# Mutating a minibinder against a Lactobacillaceae histidine phosphatase family protein

The target is a histidine phosphatase family protein from Lactobacillaceae, or possibly one domain of it.

Target sequence: MLNVYIVRHGQTDTNKTLAINGSGTNLPLNETGIKQAEALRDSFDIERIDYVYASPLIRAKQTAEILDQGKHEIIYDDRLKEMNYGNWDGEPAAEIHAKYPQAFDDLGYFTENYSDYCTGETYRQLADRLMDFWHDLVNNHGNESVVLVFHGTASRSLVQNILESTGISKIGEMQNAAVTNISVDDTSKKAFLRYYNRSAPCDFFLEPKS

Starting binder, 68 residues: MKISIESTRLEKMYFAYGLAKEMLAVGVDKDEAYEIANGVQNAPTQEELEAYLERYEQAVAEQERANQ

Folding the sequences together gives this model.
């Protein structure tokens, strides 16, 4: 089995506008985000992990570094970046909603057609780069445990496409520094969800130490 | 307006934005105002949400006294 642990980065200071926080916004963790990553570190036995991948955006890099404690050479991959919201990156979300309510669903997530109203990447483009990364991951790893540290919308898209869900709107956003576990069969490459959106303190490893 | 951990994502978004605008209008430090508002929007528990709301009330009251 390949065991994949998806980690959403800790909280950032998006307060410059309560802003849409995509790949065009590269803010570090705030004090709360650092404490979230440290709480995760204290509950997550990183010695059980074979490889650590992260988004190169500083918020994900910092989270990965705190979690890893220098135990691995962290592998940064641009395909793990957050959604690029284009000209809406860094804009106040409430102001964008007021002007373009049709770009949001009733739960407050961007619709699958949100890019009709901005210069951002489509959900198809996001899915394509994430699934390209996933394909490489499952072909290069087996009988191993891997951590992926990246973002809220990107992780929803990845999970949606792995589970073949009909829409991203059926996948809620993970909490900051929360963990999702997906297992992949080494032979069939069949993936299945073990748990979604678990936060420290908890047991993240369902198997006994190998 | 009441806000809680059970409020919708849209309700939290508008509420937090309104808090930030109010704090800036009375002269609360920009970094403090947005830290509080971001905390209100994204607090994972009711206890943490209420702590941020208390910080908001204190920040506004302190600044209003300073403006007198």
């Amino acid at each position: 089995m390949l065991n994949v642990y998806i980690v959403r980065h800790g909280q950032t200071d998006t307060n410059k506008t309560l802003a849409i926080n995509g790949s065009g916004t590269n803010l570090p963790l705030n004090e709360t985000g650092i404490k979230q990553a440290e709480a995760l570190r204290d509950s997550f036995d990183i010695e059980r992990i074979d490889y650590v991948y992260a988004s190169p955006l500083i918020r994900a890099k910092q989270t990965a570094e705190i979690l890893d404690q220098g135990k691995h050479e962290i592998i940064y991959d641009d395909r793990l970046k957050e959604m690029n919201y284009g000209n809406w990156d860094g804009e106040p979300a409430a102001e964008i909603h007021a002007k373009y309510p049709q770009a949001f669903d009733d739960l407050g997530y961007f619709t699958e057609n949100y890019s009709d109203y901005c210069t951002g990447e489509t959900y198809r483009q996001l899915a394509d780069r994430l699934m390209d990364f996933w394909h490489d991951l499952v072909n290069n790893h087996g009988n191993e445990s891997v951590v992926l540290v990246f973002h809220g919308t990107a992780s929803r898209s990845l999970v949606q496409n792995i589970l073949e869900s009909t829409g991203i709107s059926k996948i809620g956003e993970m909490q900051n520094a929360a963990v999702t576990n997906i297992s992949v069969d080494d032979t069939s490459k069949k993936a299945f969800l073990r748990y979604y959106n678990r936060s420290a303190p908890c047991d993240f490893f369902l198997e006994p130490k190998s | 307006m009441k806000i809680s951990i059970e409020s919708t994502r849209l309700e939290k978004m508008y509420f937090a934005y309104g808090l930030a605008k109010e704090m800036l209008a009375v002269g609360v430090d920009k970094d403090e105002a947005y830290e509080i508002a971001n905390g209100v929007q994204n607090a994972p528990t009711q206890e943490e949400l209420e702590a941020y709301l208390e910080r908001y009330e204190q920040a506004v009251a302190e600044q209003e006294r300073a403006n007198q």

None of these binders has been made or assayed; all structures and binding outcomes are computed.

Two binder helices meet the site. On helix 1, Arg9 and Leu10 reach the target loop around Gly108, while Met13, Tyr14 and Tyr17 lie against the target helix bearing Ala94, Glu95 and His97. On helix 2, Tyr34 and Ala37 cover target Leu18, and Asn38 hydrogen-bonds to target Gln11. Each step mutates the template, meaning the best design so far.

## Step 1: Gly18 to Glu, Pro44 to Phe, Gln63 to Ala

Relative to the template, glutamate in place of Gly18, phenylalanine in place of Pro44 and alanine in place of Gln63 leave predicted binding about the same. Binder positions 18 and 63 have no lasting target contact before or after. Phe44, in a loop, rests against target Gln175, which proline only grazes, but the added contact brings no evident net gain. The template is kept.

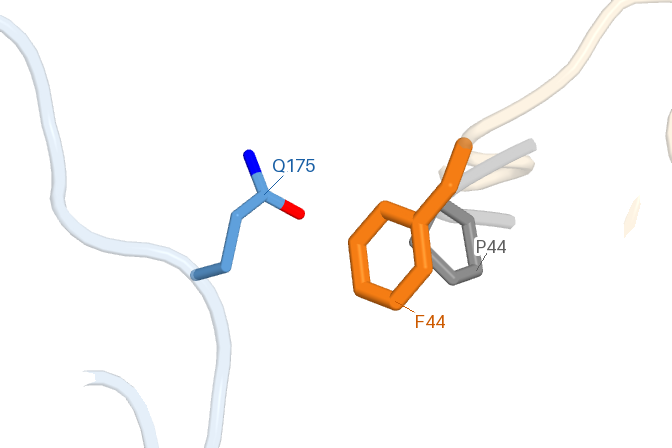
Phenylalanine (orange) in place of Pro44 (gray), with target Gln175 (blue). These views use one predicted model apiece and draw its polar contacts as dashes; the text counts only contacts that most of the models share.

## Step 2: Ala16 to Leu, Tyr17 to Phe, Asn42 to Gly

Given leucine in place of Ala16, phenylalanine in place of Tyr17 and glycine in place of Asn42, the variant is expected to fall far short of the template. No reliable complex emerges, so the causes are inferred. Phenylalanine lacks the hydroxyl for bonding to target Glu95, leucine may crowd target Leu18, and glycine may loosen helix 2.

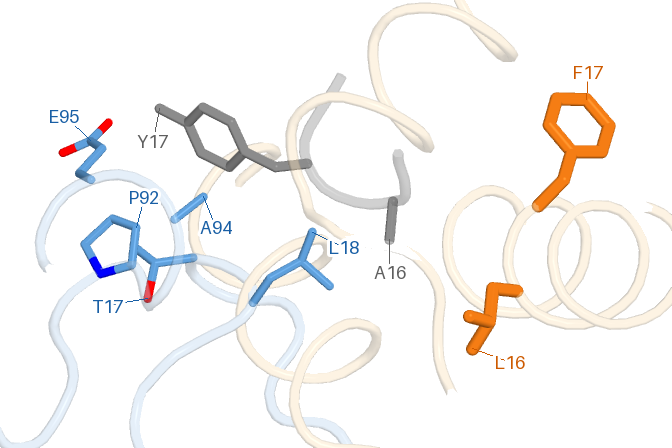
Binder Phe17 and Leu16 overlaid on the template's pose, with target Thr17, Leu18, Pro92, Ala94 and Glu95.

## Step 3: Tyr17 to Lys

With lysine in place of Tyr17, predicted affinity sinks below the template's. The tyrosine lies against target Pro92, Ala94 and Glu95 and hydrogen-bonds to the last. Lysine could in principle pair with that glutamate, yet the variant has no clear binding mode. Charge seems a poor substitute for a broad ring with a polar tip.

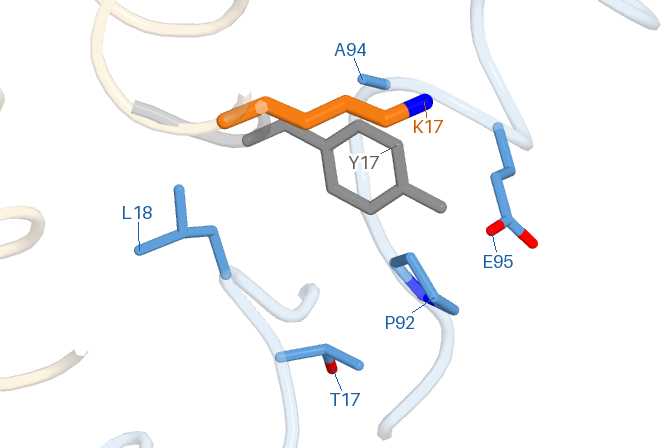
Lysine in place of Tyr17, with target Thr17, Leu18, Pro92, Ala94 and Glu95.

## Step 4: Asn38 to His

The binder takes histidine in place of Asn38, and its computed affinity rises. This helix 2 position trades a hydrogen bond to target Gln11 for packing against target Lys16 and Leu18, so the ring may help by burying more surface. Binder Tyr14 also gains a hydrogen bond to the backbone of target Ala98. This variant becomes the template.

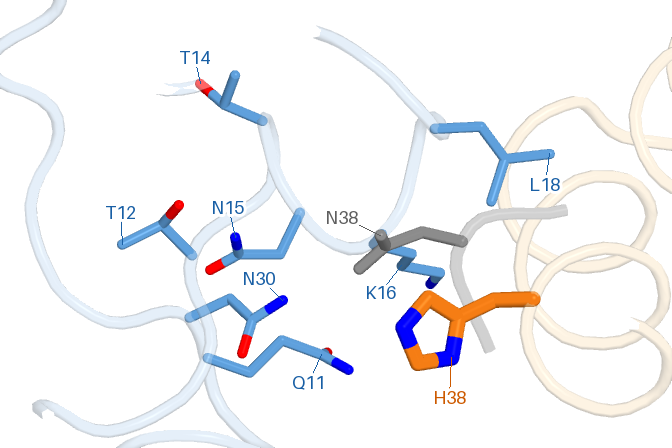
Histidine in place of Asn38, with target Gln11, Thr12, Thr14, Asn15, Lys16, Leu18 and Asn30.

## Step 5: Gln41 to Phe

Relative to the template, phenylalanine in place of Gln41 makes the modelled interaction much weaker. The glutamine, on helix 2, only brushes target Leu18. A nearby leucine might seem to invite a hydrophobic partner, but the variant cannot be placed with confidence, perhaps because the rigid ring lacks room.

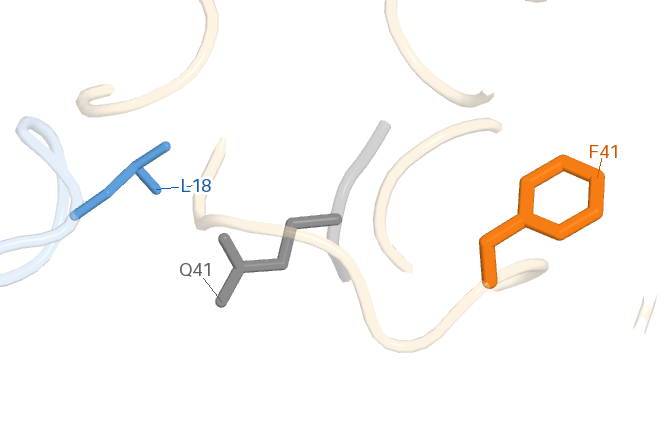
Phenylalanine in place of Gln41, overlaid on the template's pose, with target Leu18.

## Step 6: Arg9 to Met, Tyr14 to Gln, Ala37 to Arg

Given methionine in place of Arg9, glutamine in place of Tyr14 and arginine in place of Ala37, binding is expected to fall well below the template's. The bound arrangement is uncertain. Methionine's side chain cannot hydrogen-bond to the target backbone at Leu107 and Gly108, where Arg9 attaches. Glutamine removes a ring from target Ala94 and His97, and arginine adds bulk beside target Leu18. Any of these could be responsible.

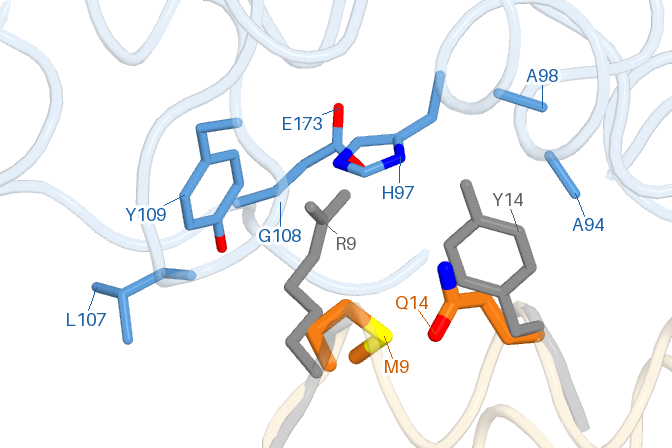
Binder Gln14 and Met9 overlaid on the template's pose, with target Ala94, His97, Ala98, Leu107, Gly108, Tyr109 and Glu173.

## Step 7: Tyr14 to Leu, Asp31 to Lys, His38 to Gln

With leucine in place of Tyr14, lysine in place of Asp31 and glutamine in place of His38, predicted affinity rises above the template's. Leu14 keeps the packing against target Ala94 and His97 without tyrosine's hydrogen bonds. Binder position 31 loses a backbone hydrogen bond to target Lys16, and position 38 shifts from target Lys16 and Leu18 to Gln11 and Thr14.

Elsewhere, binder Arg9 gains a salt bridge to target Glu173, while binder Thr8 and Leu10 engage target Leu107 through packing and a backbone hydrogen bond, respectively. The binder may be better seated, though no single mutation can be credited. All three are carried forward.

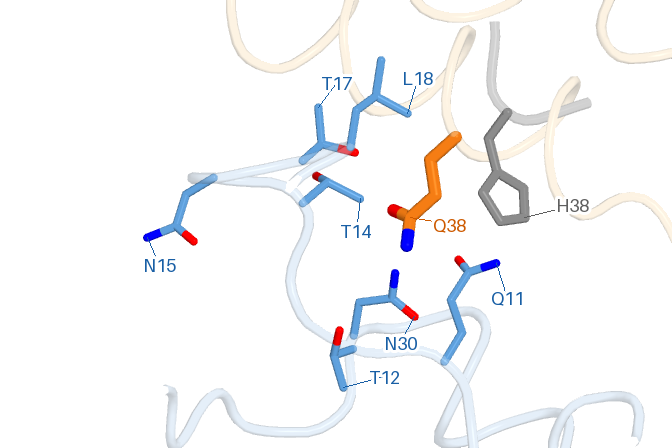
Glutamine in place of His38, with target Gln11, Thr12, Thr14, Asn15, Thr17, Leu18 and Asn30.

## Step 8: Leu14 to Asp

The binder takes aspartate in place of Leu14, and its computed affinity falls. A hydrogen bond to target His97 replaces packing against Ala94 and His97, and binder Thr8 and Leu10 release target Leu107. New contacts elsewhere do not compensate. The hydrogen bond probably fails to repay the lost nonpolar surface and the cost of stripping water from a carboxylate.

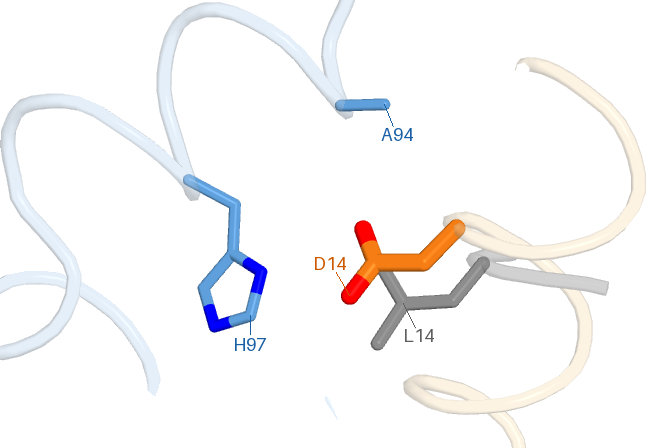
Aspartate in place of Leu14, with target Ala94 and His97.

## Step 9: Arg9 to Thr

Relative to the template, threonine in place of Arg9 makes the predicted interaction far weaker, with no dependable complex. The arginine hydrogen-bonds to the target backbone at Leu107 and Gly108, lies against target Tyr109 and pairs with target Glu173. Short, uncharged threonine presumably cannot span these partners.

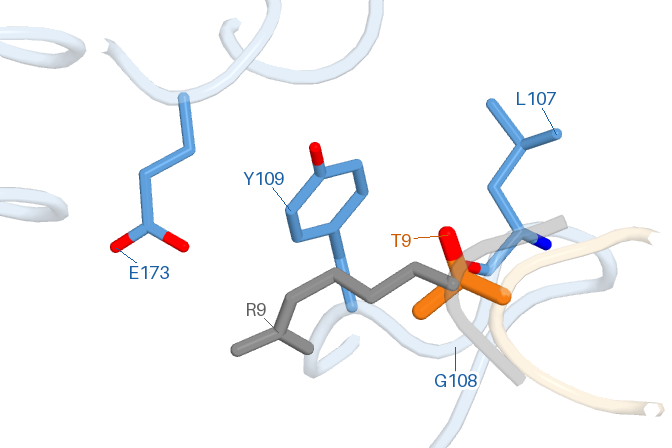
Threonine in place of Arg9, with target Leu107, Gly108, Tyr109 and Glu173.

## Step 10: Met13 to Ile, Leu14 to Tyr, Gln38 to Asn

Given isoleucine in place of Met13, tyrosine in place of Leu14 and asparagine in place of Gln38, the variant is expected to trail the template widely. Methionine reaches target Ala93, His97 and Phe104, whereas the shorter isoleucine meets only Ala93 and Ala94. Tyr14 and Asn38 recover their hydrogen bonds to target His97 and Gln11, but binder Thr8 and Leu10 lose packing against the target's Leu107 loop, which may matter more.

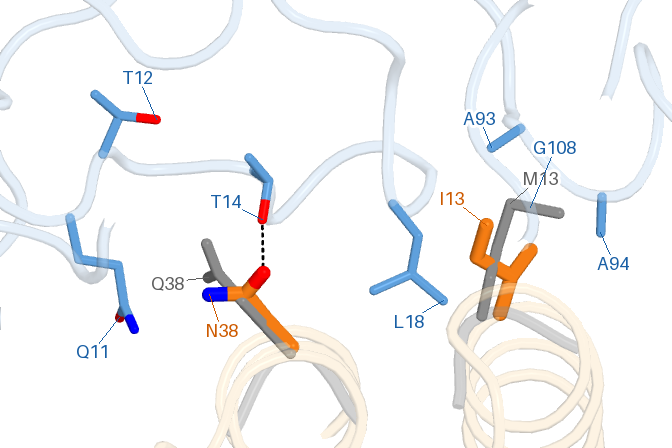
Binder Asn38 and Ile13, with target Gln11, Thr12, Thr14, Leu18, Ala93, Ala94 and Gly108.

## Step 11: Thr8 to Tyr

With tyrosine in place of Thr8, predicted affinity sinks far below the template's. The threonine sits in the loop just before helix 1, against target Leu107. The variant finds no convincing fit, possibly because a large ring obstructs the close approach that the neighbouring backbone hydrogen bonds require.

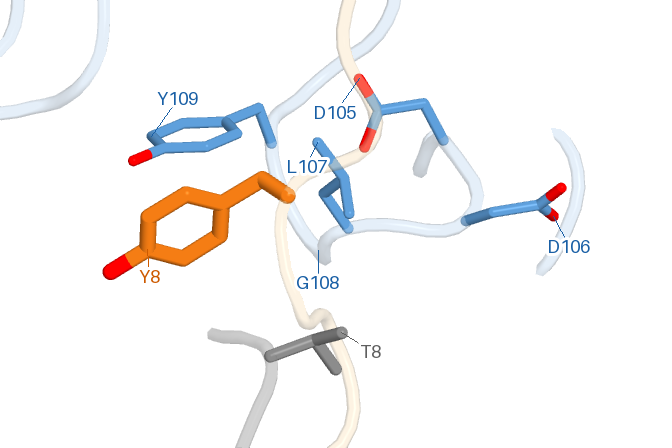
Tyrosine in place of Thr8, overlaid on the template's pose, with target Asp105 through Tyr109.

## Step 12: Leu14 to Lys, Ala16 to Glu, Tyr34 to Leu

The binder takes lysine in place of Leu14, glutamate in place of Ala16 and leucine in place of Tyr34, and its computed affinity falls sharply. The new contacts cannot be assigned. Charges introduced near nonpolar target Ala94 and Leu18 are plausible causes. The ring covering target Thr17 and Leu18 also goes, but its share is unknown.

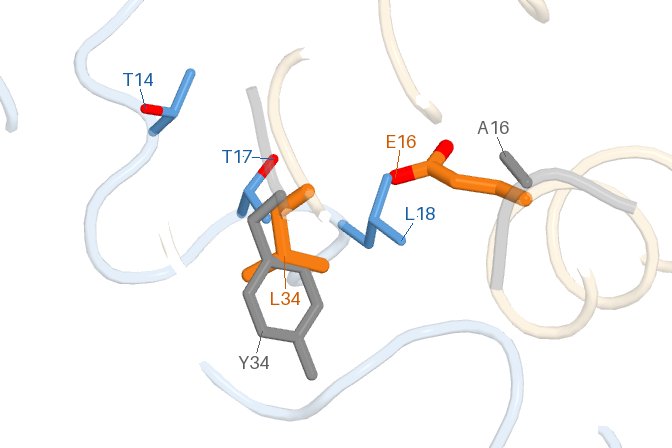
Binder Leu34 and Glu16 overlaid on the template's pose, with target Thr14, Thr17 and Leu18.

## Step 13: Leu14 to Tyr, Gln38 to Asn, Gln41 to Met

Relative to the template, tyrosine in place of Leu14, asparagine in place of Gln38 and methionine in place of Gln41 make modelled binding much weaker. Met41, like glutamine, only skims target Leu18. Tyr14 hydrogen-bonds to target His97, and Asn38 to target Gln11 and Thr12, yet the binder loses its salt bridge to target Glu173 and its packing against target Leu107. Step 10 shares both reversions, which casts suspicion on the pair without separating them.

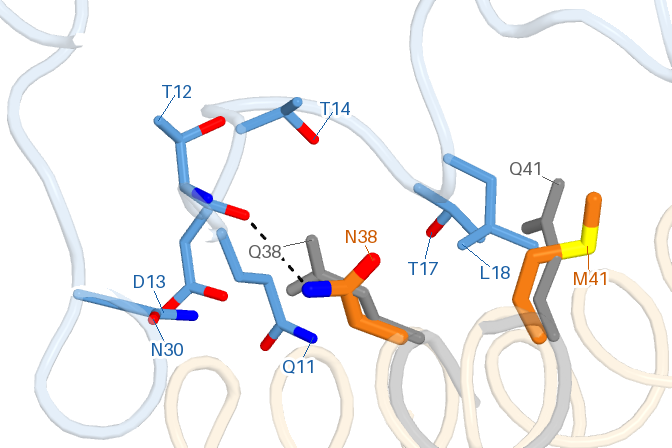
Binder Asn38 and Met41, with target Gln11 through Thr14, Thr17, Leu18 and Asn30.

## Step 14: Thr8 to His, Tyr17 to His, Glu35 to Met

Given histidine in place of both Thr8 and Tyr17, and methionine in place of Glu35, the variant is expected to fall short of the template. His8 still meets target Leu107, and Met35 gives up only a marginal contact with target Thr14. His17 retains target Ala94 but loses Leu18 and Glu95, and binder Leu10, Met13 and Leu14 each shed some packing. The smaller ring at position 17 is a likely, though unproven, cause.

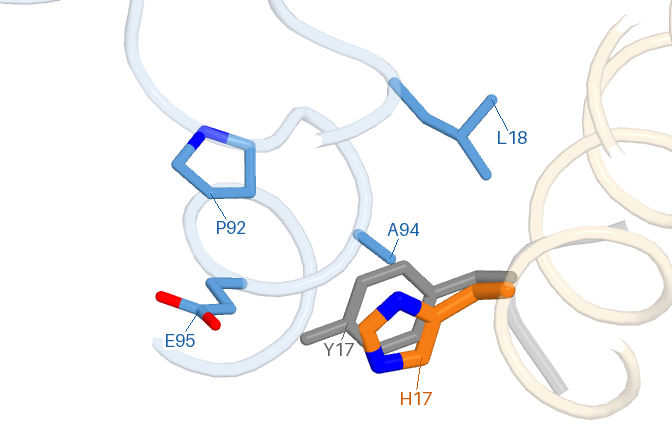
Histidine in place of Tyr17, with target Leu18, Pro92, Ala94 and Glu95.

## Step 15: Glu6 to Leu, Lys30 to Glu, Tyr34 to Ser

With leucine in place of Glu6, glutamate in place of Lys30 and serine in place of Tyr34, predicted affinity rises above the template's. Binder positions 6 and 30 make no persistent target contact, and serine surrenders tyrosine's packing against target Thr17 and Leu18, so direct contacts do not explain the gain.

Elsewhere, binder Lys31 forms a salt bridge with target Asp13, binder Gln38 reaches target Leu18, and binder Tyr17 regains target Pro92, although binder Leu10 loses some packing. Removing the bulky ring may let helix 2 settle differently. All three mutations enter the template.

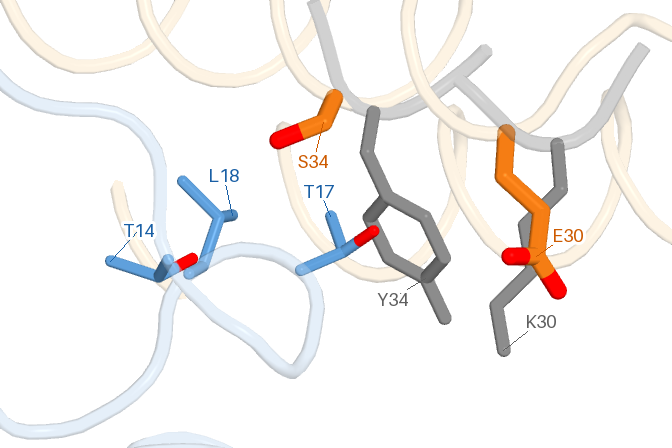
Binder Ser34 and Glu30, with target Thr14, Thr17 and Leu18.

## Step 16: Leu14 to His, Ala20 to Asn, Pro44 to Tyr

The binder takes histidine in place of Leu14, asparagine in place of Ala20 and tyrosine in place of Pro44, and its computed affinity falls. His14 keeps leucine's partners and adds a hydrogen bond to target His97, Asn20 stays against target Thr17, and Tyr44 makes fuller contact with target Gln175. The cost may be indirect: binder Met13 slips from target His97 to Ala94, and binder Gln38 leaves target Leu18.

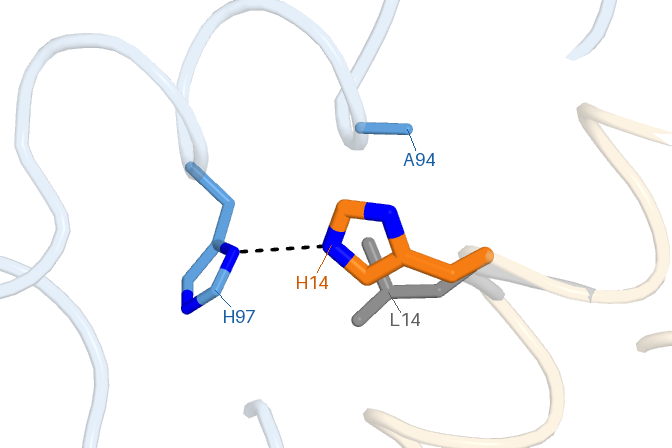
Histidine in place of Leu14, with target Ala94 and His97.

## The resulting design

The best design comes from step 15. It carries Leu6, Leu14, Glu30, Lys31, Ser34 and Gln38, has a confidently modelled interface, and is predicted to bind far better than the start.

Final sequence: MKISILSTRLEKMLFAYGLAKEMLAVGVDEKEASEIAQGVQNAPTQEELEAYLERYEQAVAEQERANQ

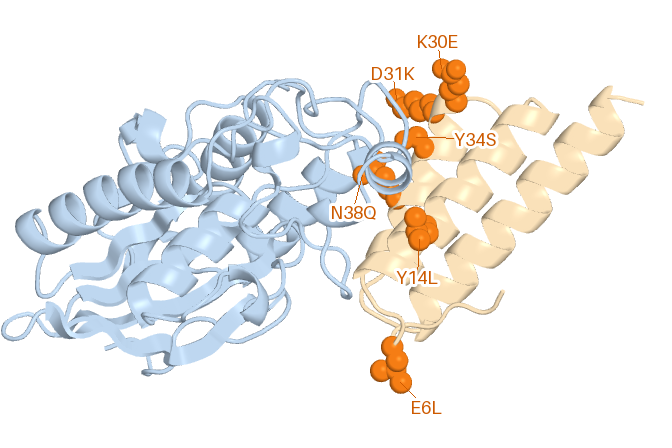
The final complex, with the target pale blue, the binder pale orange and side chains that differ from the start as orange spheres.

## What this target wants from a binder

The predictions favor a close grip on the target's Leu107 loop, with a compact residue such as threonine at binder position 8, arginine at 9 reaching target Glu173, and Leu10 bonding backbone to backbone. Against the target helix, they favor a long, flexible methionine at 13, a nonpolar leucine at 14, and a tyrosine at 17 that both packs and bonds to target Glu95. On helix 2, the favored combination is Lys31 opposite target Asp13, small residues at 34 and 37, and Gln38 spanning target Gln11, Thr12 and Leu18, though none of these is isolated by a single mutation.

The predictions disfavor tyrosine at binder position 8, threonine at 9, aspartate at 14, lysine at 17 and phenylalanine at 41. They also discourage gaining a hydrogen bond to target His97 at the expense of packing elsewhere in the interface.